Mutating a minibinder against a Kocuria DUF3263 protein

The starting design is a helical minibinder of 93 residues that lays its third helix and the following loop across its target, a DUF3263 domain-containing protein from Kocuria. All structures and binding outcomes here are computed, and none has been measured.

Starting design: MSEIEKEAERLAENIKSYEEYKEFQKLVLKEAKRRVKKRNSALYERKLELIEAYLWAALSDLDDTKNPSSEESGKAVQERVEEALEILKEILQ

Target: MTTTTEEHPTALAGDAPDVLDEFERAMLDLEGQRFKYAGIKRDAITKLMVEHGYRDHSPDIRFYQILNTLIERPAAWEYAPALMKRLAEKRSL

Computed backbone of the complex, before any changes:
């Protein structure tokens, strides 16, 4: 019953390349969208966060806490370079 | 109330544009970072991280909506601004 197809999971677990998972990509996709009103964006953020198990007091604020760590990762810059440039410019000013 | 708190409140009352928001953000970040560095405390570092999340959420509300001057978007930004101001007051005590 035991399979040996997992002989390289250690490389992924211990020293895997910096890649974004599905949730992190969804966060960046959402941050890059334009919305008619801020409330609509806030609702979309809350839905995303709750779907991934974040049932915090303020899931939308947790989103930005995580996003702020994401914008420091090279993988986020590879995935959404235009978004990262925009965020860096706006936040540094 | 300190001069910094008075100025932050004055700026918070007049945010109708990206530039007015950036003036508020600049003051709050500068003074919060200065006080947190002086306190050298994990509690104050967490407060600073929370201020940053609220400020970056408000910036996103302004940047990512098609109607940033609308009443709905203005209320969204105001809510996040007031939360950041409350935390700043805690830091400055």

Target residues are labelled as such; all others belong to the binder. Helix 3 rests against target I61, Y64, K90 and R91, with S60 and D64 making polar contacts. The loop follows target F35 to A38, helix 4 forms salt bridges with target R42 and D60, and helix 2 reaches target L93. This design is the current lead until a mutant beats it.

K22 hydrogen-bonds to the backbone of target K90 and touches target L93, L48 makes no steady contact, and Y54 lies against target I61. How do K22L, L48I and Y54K change binding?

Result: They sharply erode predicted binding. L22 and K54 still touch target L93 and I61 respectively, but leucine cannot make the side-chain hydrogen bond. That loss may matter, as may placing a charge beside hydrophobic target I61.

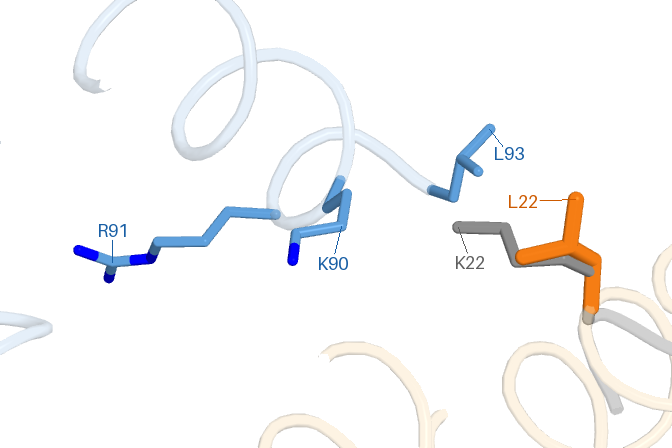
K22L beside target K90, R91 and L93, with the old side chain gray, the new one orange and target residues blue. Dashes in these pictures mark polar contacts in a single prediction; the text follows the consensus of the predictions, so the two can differ.

D64 pairs backbones with target F35 and forms salt bridges with target K41 and R86, close to the like-charged target E31. E72 contacts target Y37 to G39, and A76 grazes target A38 and R42. Do D64F, E72Q and A76S make the binder less sticky?

Result: No, it is predicted to be about equally sticky, and the lead stays. F64 trades its polar bonds for packing along target F35 to A38 and K41, Q72 disengages, and S76 hydrogen-bonds to target R42. Gains and losses plausibly cancel.

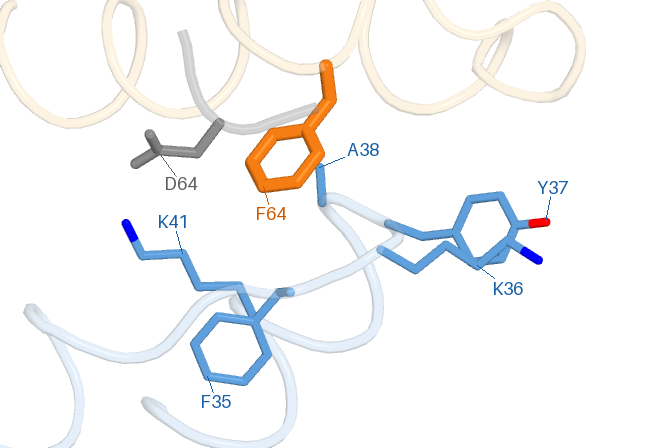
D64F with target F35 to A38 and K41, the old binder overlaid on the new pose.

L62 has no steady target contact, while R80 forms a salt bridge with target D60 near the positive target R42. Is binding enhanced by L62M and R80Y?

Result: No, predicted binding is diminished. M62 stays out of contact, and Y80 lies against target R42, D60 and I61. Its neutral hydrogen bond to target D60 may be a poor substitute for the charge pair.

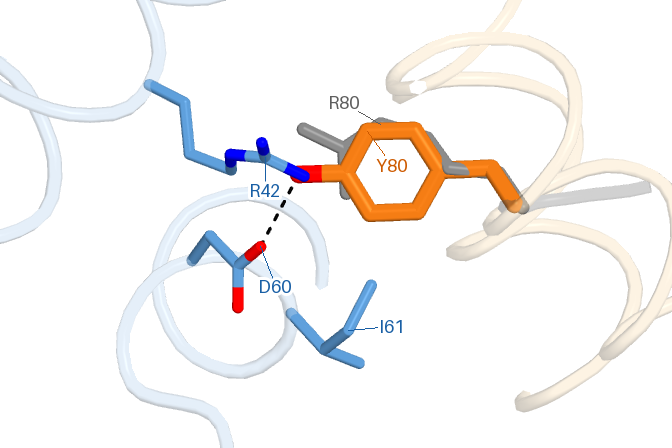
R80Y among target R42, D60 and I61.

N67 hydrogen-bonds to the backbone of target K36 and touches target Y37; R80 pairs with target D60. Are N67Q and R80P deleterious to binding?

Result: Yes, strongly deleterious in the prediction. Q67 only brushes target K36, and P80 loses the salt bridge. Proline, which lacks a backbone NH, probably also disturbs helix 4.

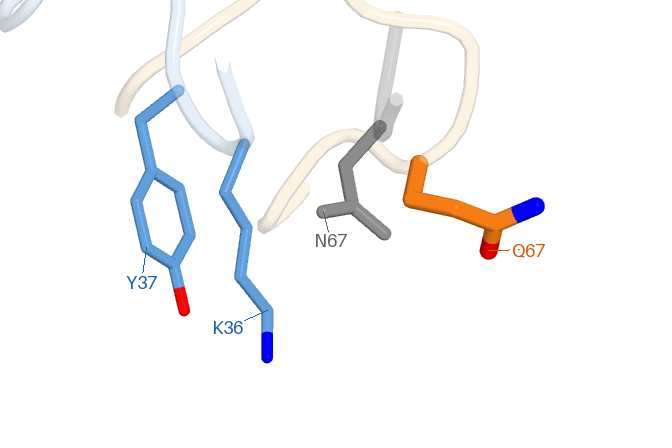
N67Q beside target K36 and Y37.

W56 rests against target N68 and R91, and A57 against target Y64. How do W56Y and A57G change binding?

Result: They boost predicted binding, and this mutant becomes the current lead. Y56 keeps target R91, G57 hardly reaches target Y64, and S73 gains a hydrogen bond to the backbone of target A38. Reduced packing does not itself explain a gain; perhaps smaller side chains let the helix settle better.

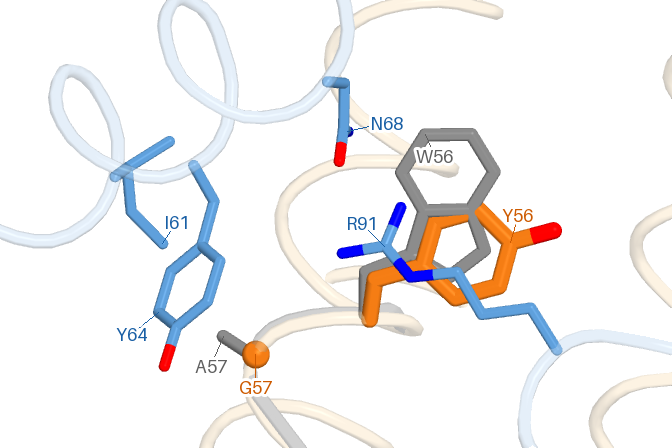
W56Y and A57G with target I61, Y64, N68 and R91.

L29 grazes target L93, E72 bonds to the backbone of target A38 and G39, and A76 skims target A38 and R42. With L29I, E72D and A76Q, does the binder become less sticky?

Result: No, it is modelled as about equally sticky, so these are not kept. I29 loses contact, and the shorter D72 holds only target G39. A new hydrogen bond from Q76 to target R42 may compensate.

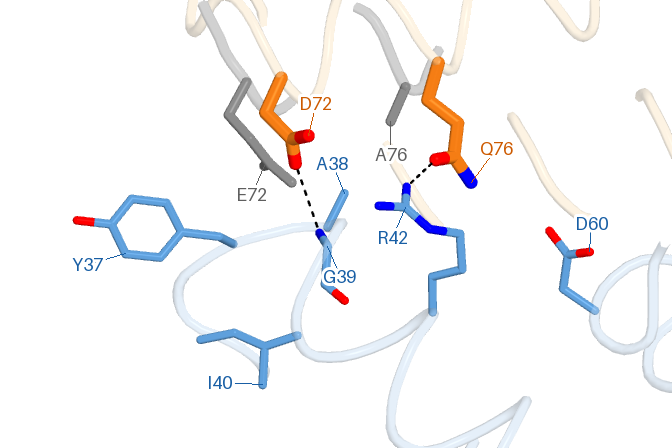
E72D and A76Q with target Y37 to I40, R42 and D60.

K26 lightly touches target L93, and Y56 leans on target R91. Is binding enhanced by K26P and Y56F?

Result: No, predicted binding is greatly diminished. No reliable bound arrangement emerges, so contacts cannot settle the cause. Proline may break helix 2, and the missing tyrosine hydroxyl could contribute.

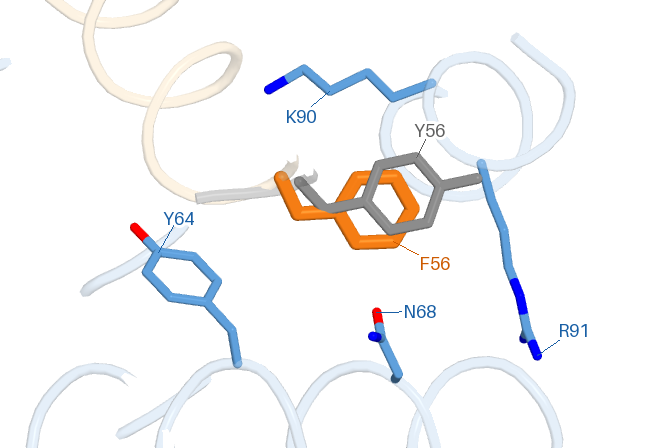
Y56F with target Y64, N68, K90 and R91.

Q25 brushes target R91 and L93, while N67 bonds to the backbone of target K36 through both its side chain and its backbone. Are Q25K and N67H deleterious?

Result: Yes, they are predicted to be severely so. H67 keeps the backbone pairing but loses the side-chain bond. K25 makes only glancing contacts, K22 loses its bond to target K90, and Y56 shifts from target R91 toward target Y64, L67 and N68. Either mutation could be responsible.

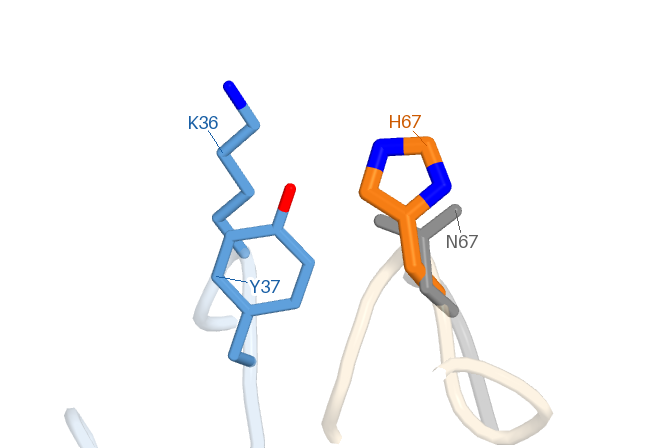
N67H next to target K36 and Y37.

Y56 touches target R91, S60 hydrogen-bonds to target E31 beside target Y64, and S73 bonds to the backbone of target A38. How do Y56I, S60N and S73Y change binding?

Result: They badly erode computed binding, and the binder can no longer be placed with confidence. Enlarging two closely fitted serines while removing an aromatic ring may spoil the fit.

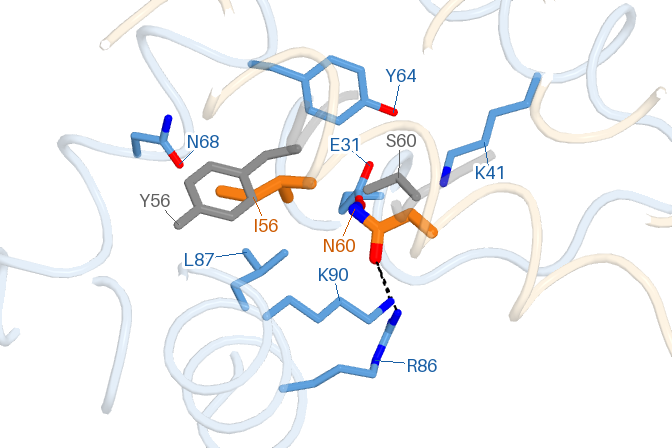
S60N and Y56I with target E31, K41, Y64, N68, R86, L87 and K90.

S73 holds the backbone of target A38, and E79 forms a salt bridge with target R42. Do S73G and E79R make the binder less sticky?

Result: Yes, it is expected to be less sticky. G73 loses contact, R79 puts a positive charge near target R42, and N67 loses a bond to target K36. Turning attraction into repulsion likely contributes.

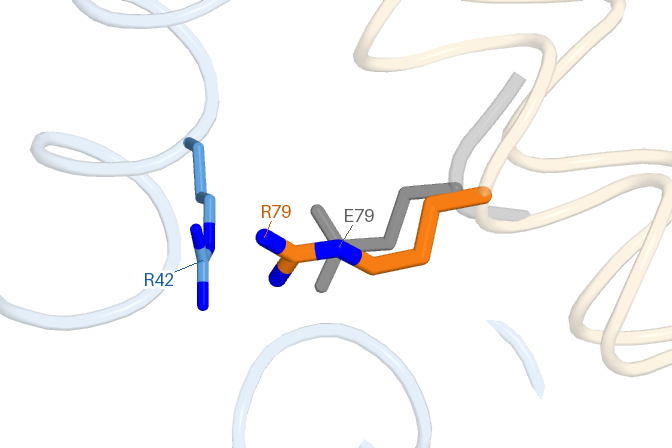
E79R beside target R42.

S60 sits against target E31 and Y64, and E79 pairs with target R42. Is binding enhanced by S60Y and E79W?

Result: No, modelled binding is much diminished. Y60 reaches target L67, L87, K90 and R91, bonding to the last, but drops the bond to target E31. W79 gives up the salt bridge, and K66 loses its backbone pairing with target F35. The bulky rings may shift the binder off its polar anchors.

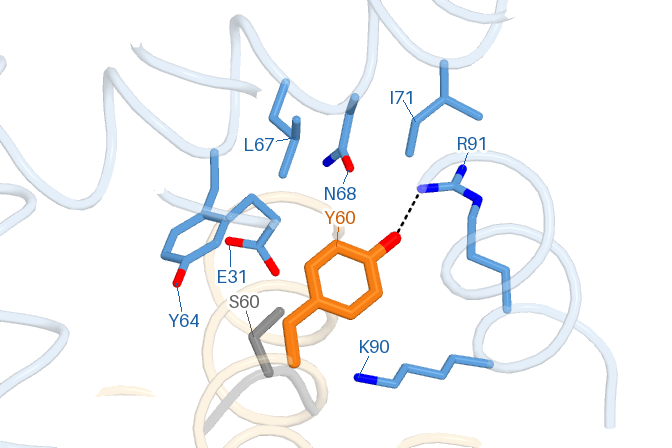
S60Y among target E31, Y64, L67, N68, I71, K90 and R91.

Y54 covers target I61, and S60 bonds to target E31. Is S60Y deleterious when combined with Y54L instead?

Result: Yes, predicted binding falls steeply. L54 still meets target I61 and Y60 packs widely, but the hydrogen bonds to target E31 and, from K22, to target K90 disappear. Two large losses sharing S60Y suggest that this site prefers a small residue, though neither isolates it.

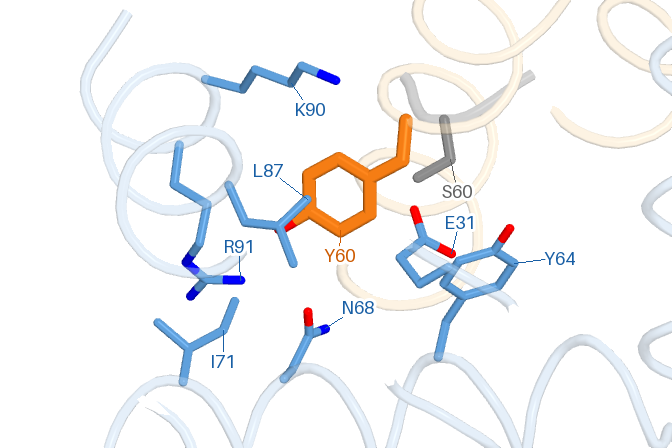
S60Y with target E31, Y64, N68, I71, L87, K90 and R91.

Y18 just reaches target K90, and T65 nestles against target Y37 and A38. How do Y18K and T65V change binding?

Result: They heavily erode predicted binding. V65 keeps the same partners and K18 has none, so the local contacts explain little. Losses at K22, L59 and S70 hint at a wider shift.

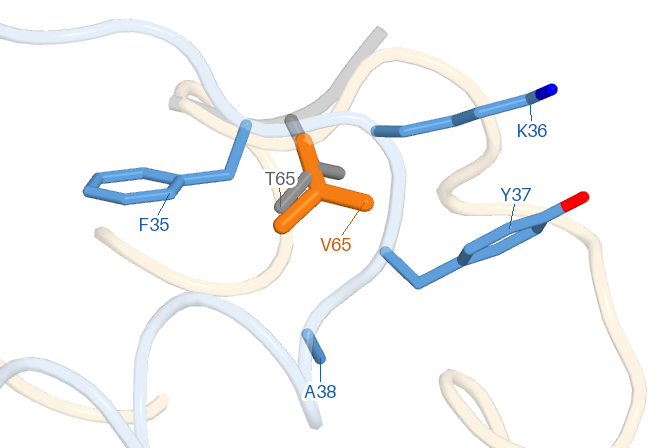
T65V along target F35, K36, Y37 and A38.

L59 lies against target K90 and R91. D64 forms salt bridges with target K41, R86 and K90 but sits near target E31, and A76 skims target A38 and R42. With L59I, D64S and A76V, does the binder become less sticky?

Result: No, it is predicted to be stickier and becomes the current lead. I59 retains target K90, V76 packs against target A38, and S64 hydrogen-bonds to target K41. Serine may relieve repulsion from target E31 while preserving the backbone pairing with target F35 that F64 lost, although the three mutations cannot be separated.

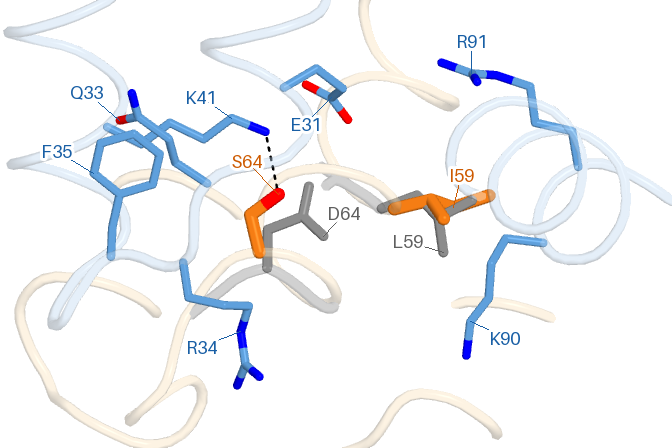
D64S and L59I with target E31, Q33 to F35, K41, K90 and R91.

Q25 now rests on target L93, which K26 only grazes. Is binding enhanced by Q25A and K26R?

Result: Yes, predicted binding is enhanced, and both join the current lead. A25 recedes from target L93 as R26, Y56 and I59 close around it. The small alanine may make room for this packing.

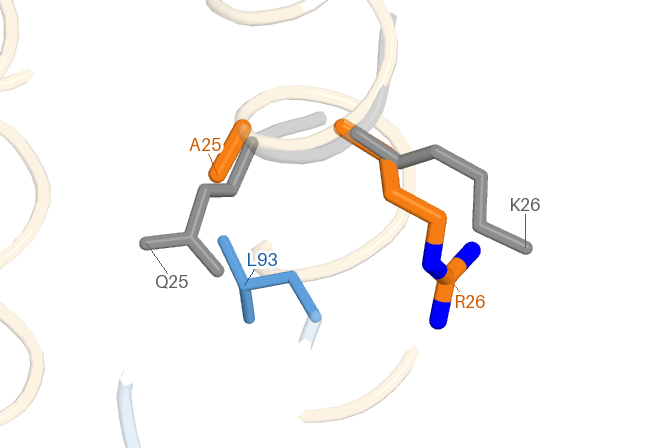
K26R and Q25A beside target L93.

A25 scarcely meets target L93, and V76 fits against target A38 and R42. Are A25K and V76I deleterious?

Result: Yes, the computed loss is large. I76 keeps the same partners. K25 bonds to the backbone of target K90, R91 and L93, but R26 and Y56 leave target L93. Y56 also leaves target R91, as in the Q25K mutant, suggesting that lysine here disrupts neighbouring packing despite its new bonds.

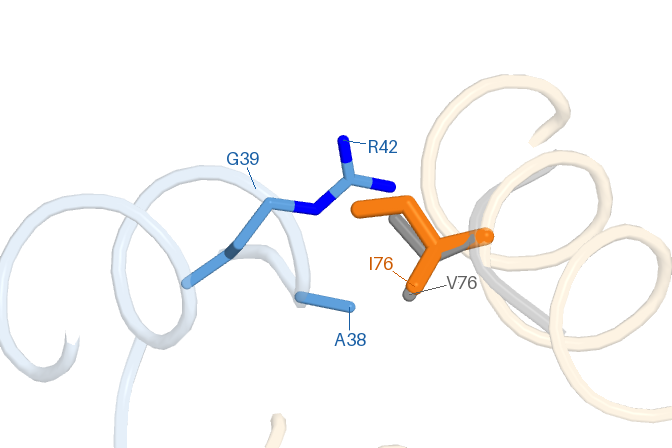
V76I with target A38, G39 and R42.

G57 lightly contacts target Y64, to which D61 hydrogen-bonds. How do G57Q and D61Y change binding?

Result: They sharply erode expected binding. Q57 bonds to target D60, and Y61 spreads over target A38, K41, R42, I45 and Y64. However, the bond to target Y64 goes, and S60, S73 and V76 each lose a contact. The added bulk may wedge the partners apart.

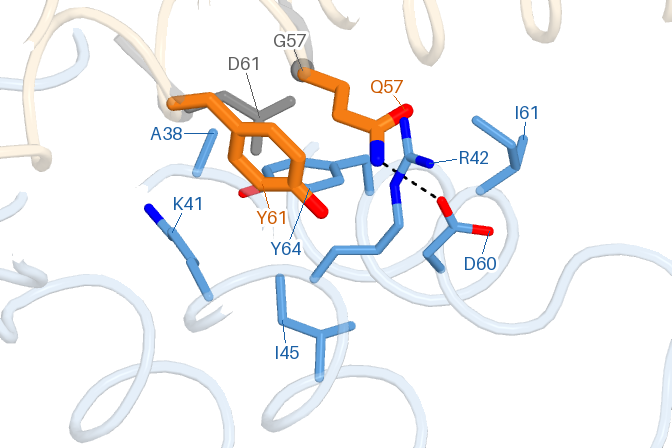
D61Y and G57Q with target A38, K41, R42, I45, D60, I61 and Y64.

The best design carries Q25A, K26R, W56Y, A57G, L59I, D64S and A76V. It has a confidently modelled interface and is predicted to bind far better than the start.

Final design: MSEIEKEAERLAENIKSYEEYKEFARLVLKEAKRRVKKRNSALYERKLELIEAYLYGAISDLDSTKNPSSEESGKVVQERVEEALEILKEILQ

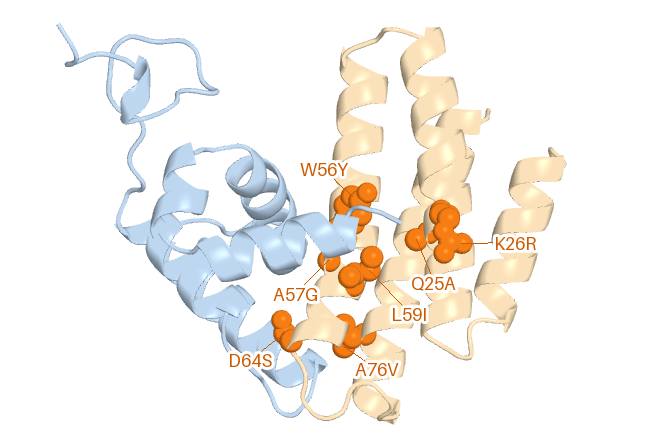
The final complex, with the target pale blue, the binder pale orange and mutated side chains as orange spheres.

The predictions favor a compact face on helix 3: glycine at 57, serine at 60 for target E31, aspartate at 61 for target Y64, and serine at 64 for target K41. Around target L93 they favor packing by R26, Y56 and I59, with a small residue at 25. S64, K66 and N67 pair with the backbone of target F35 and K36. On helix 4, E72 and S73 supply hydrogen bonds, V76 adds modest hydrophobic bulk, and E79 and R80 complement the charges of target R42 and D60.

Since the mutations came in groups, the warnings are inferences. The predictions disfavor large rings at 60 and 61, lysine at 25, proline within helices, replacing N67, and breaking the salt bridges of helix 4. On this target, extra contacts seem to help little when they displace established hydrogen bonds and packing.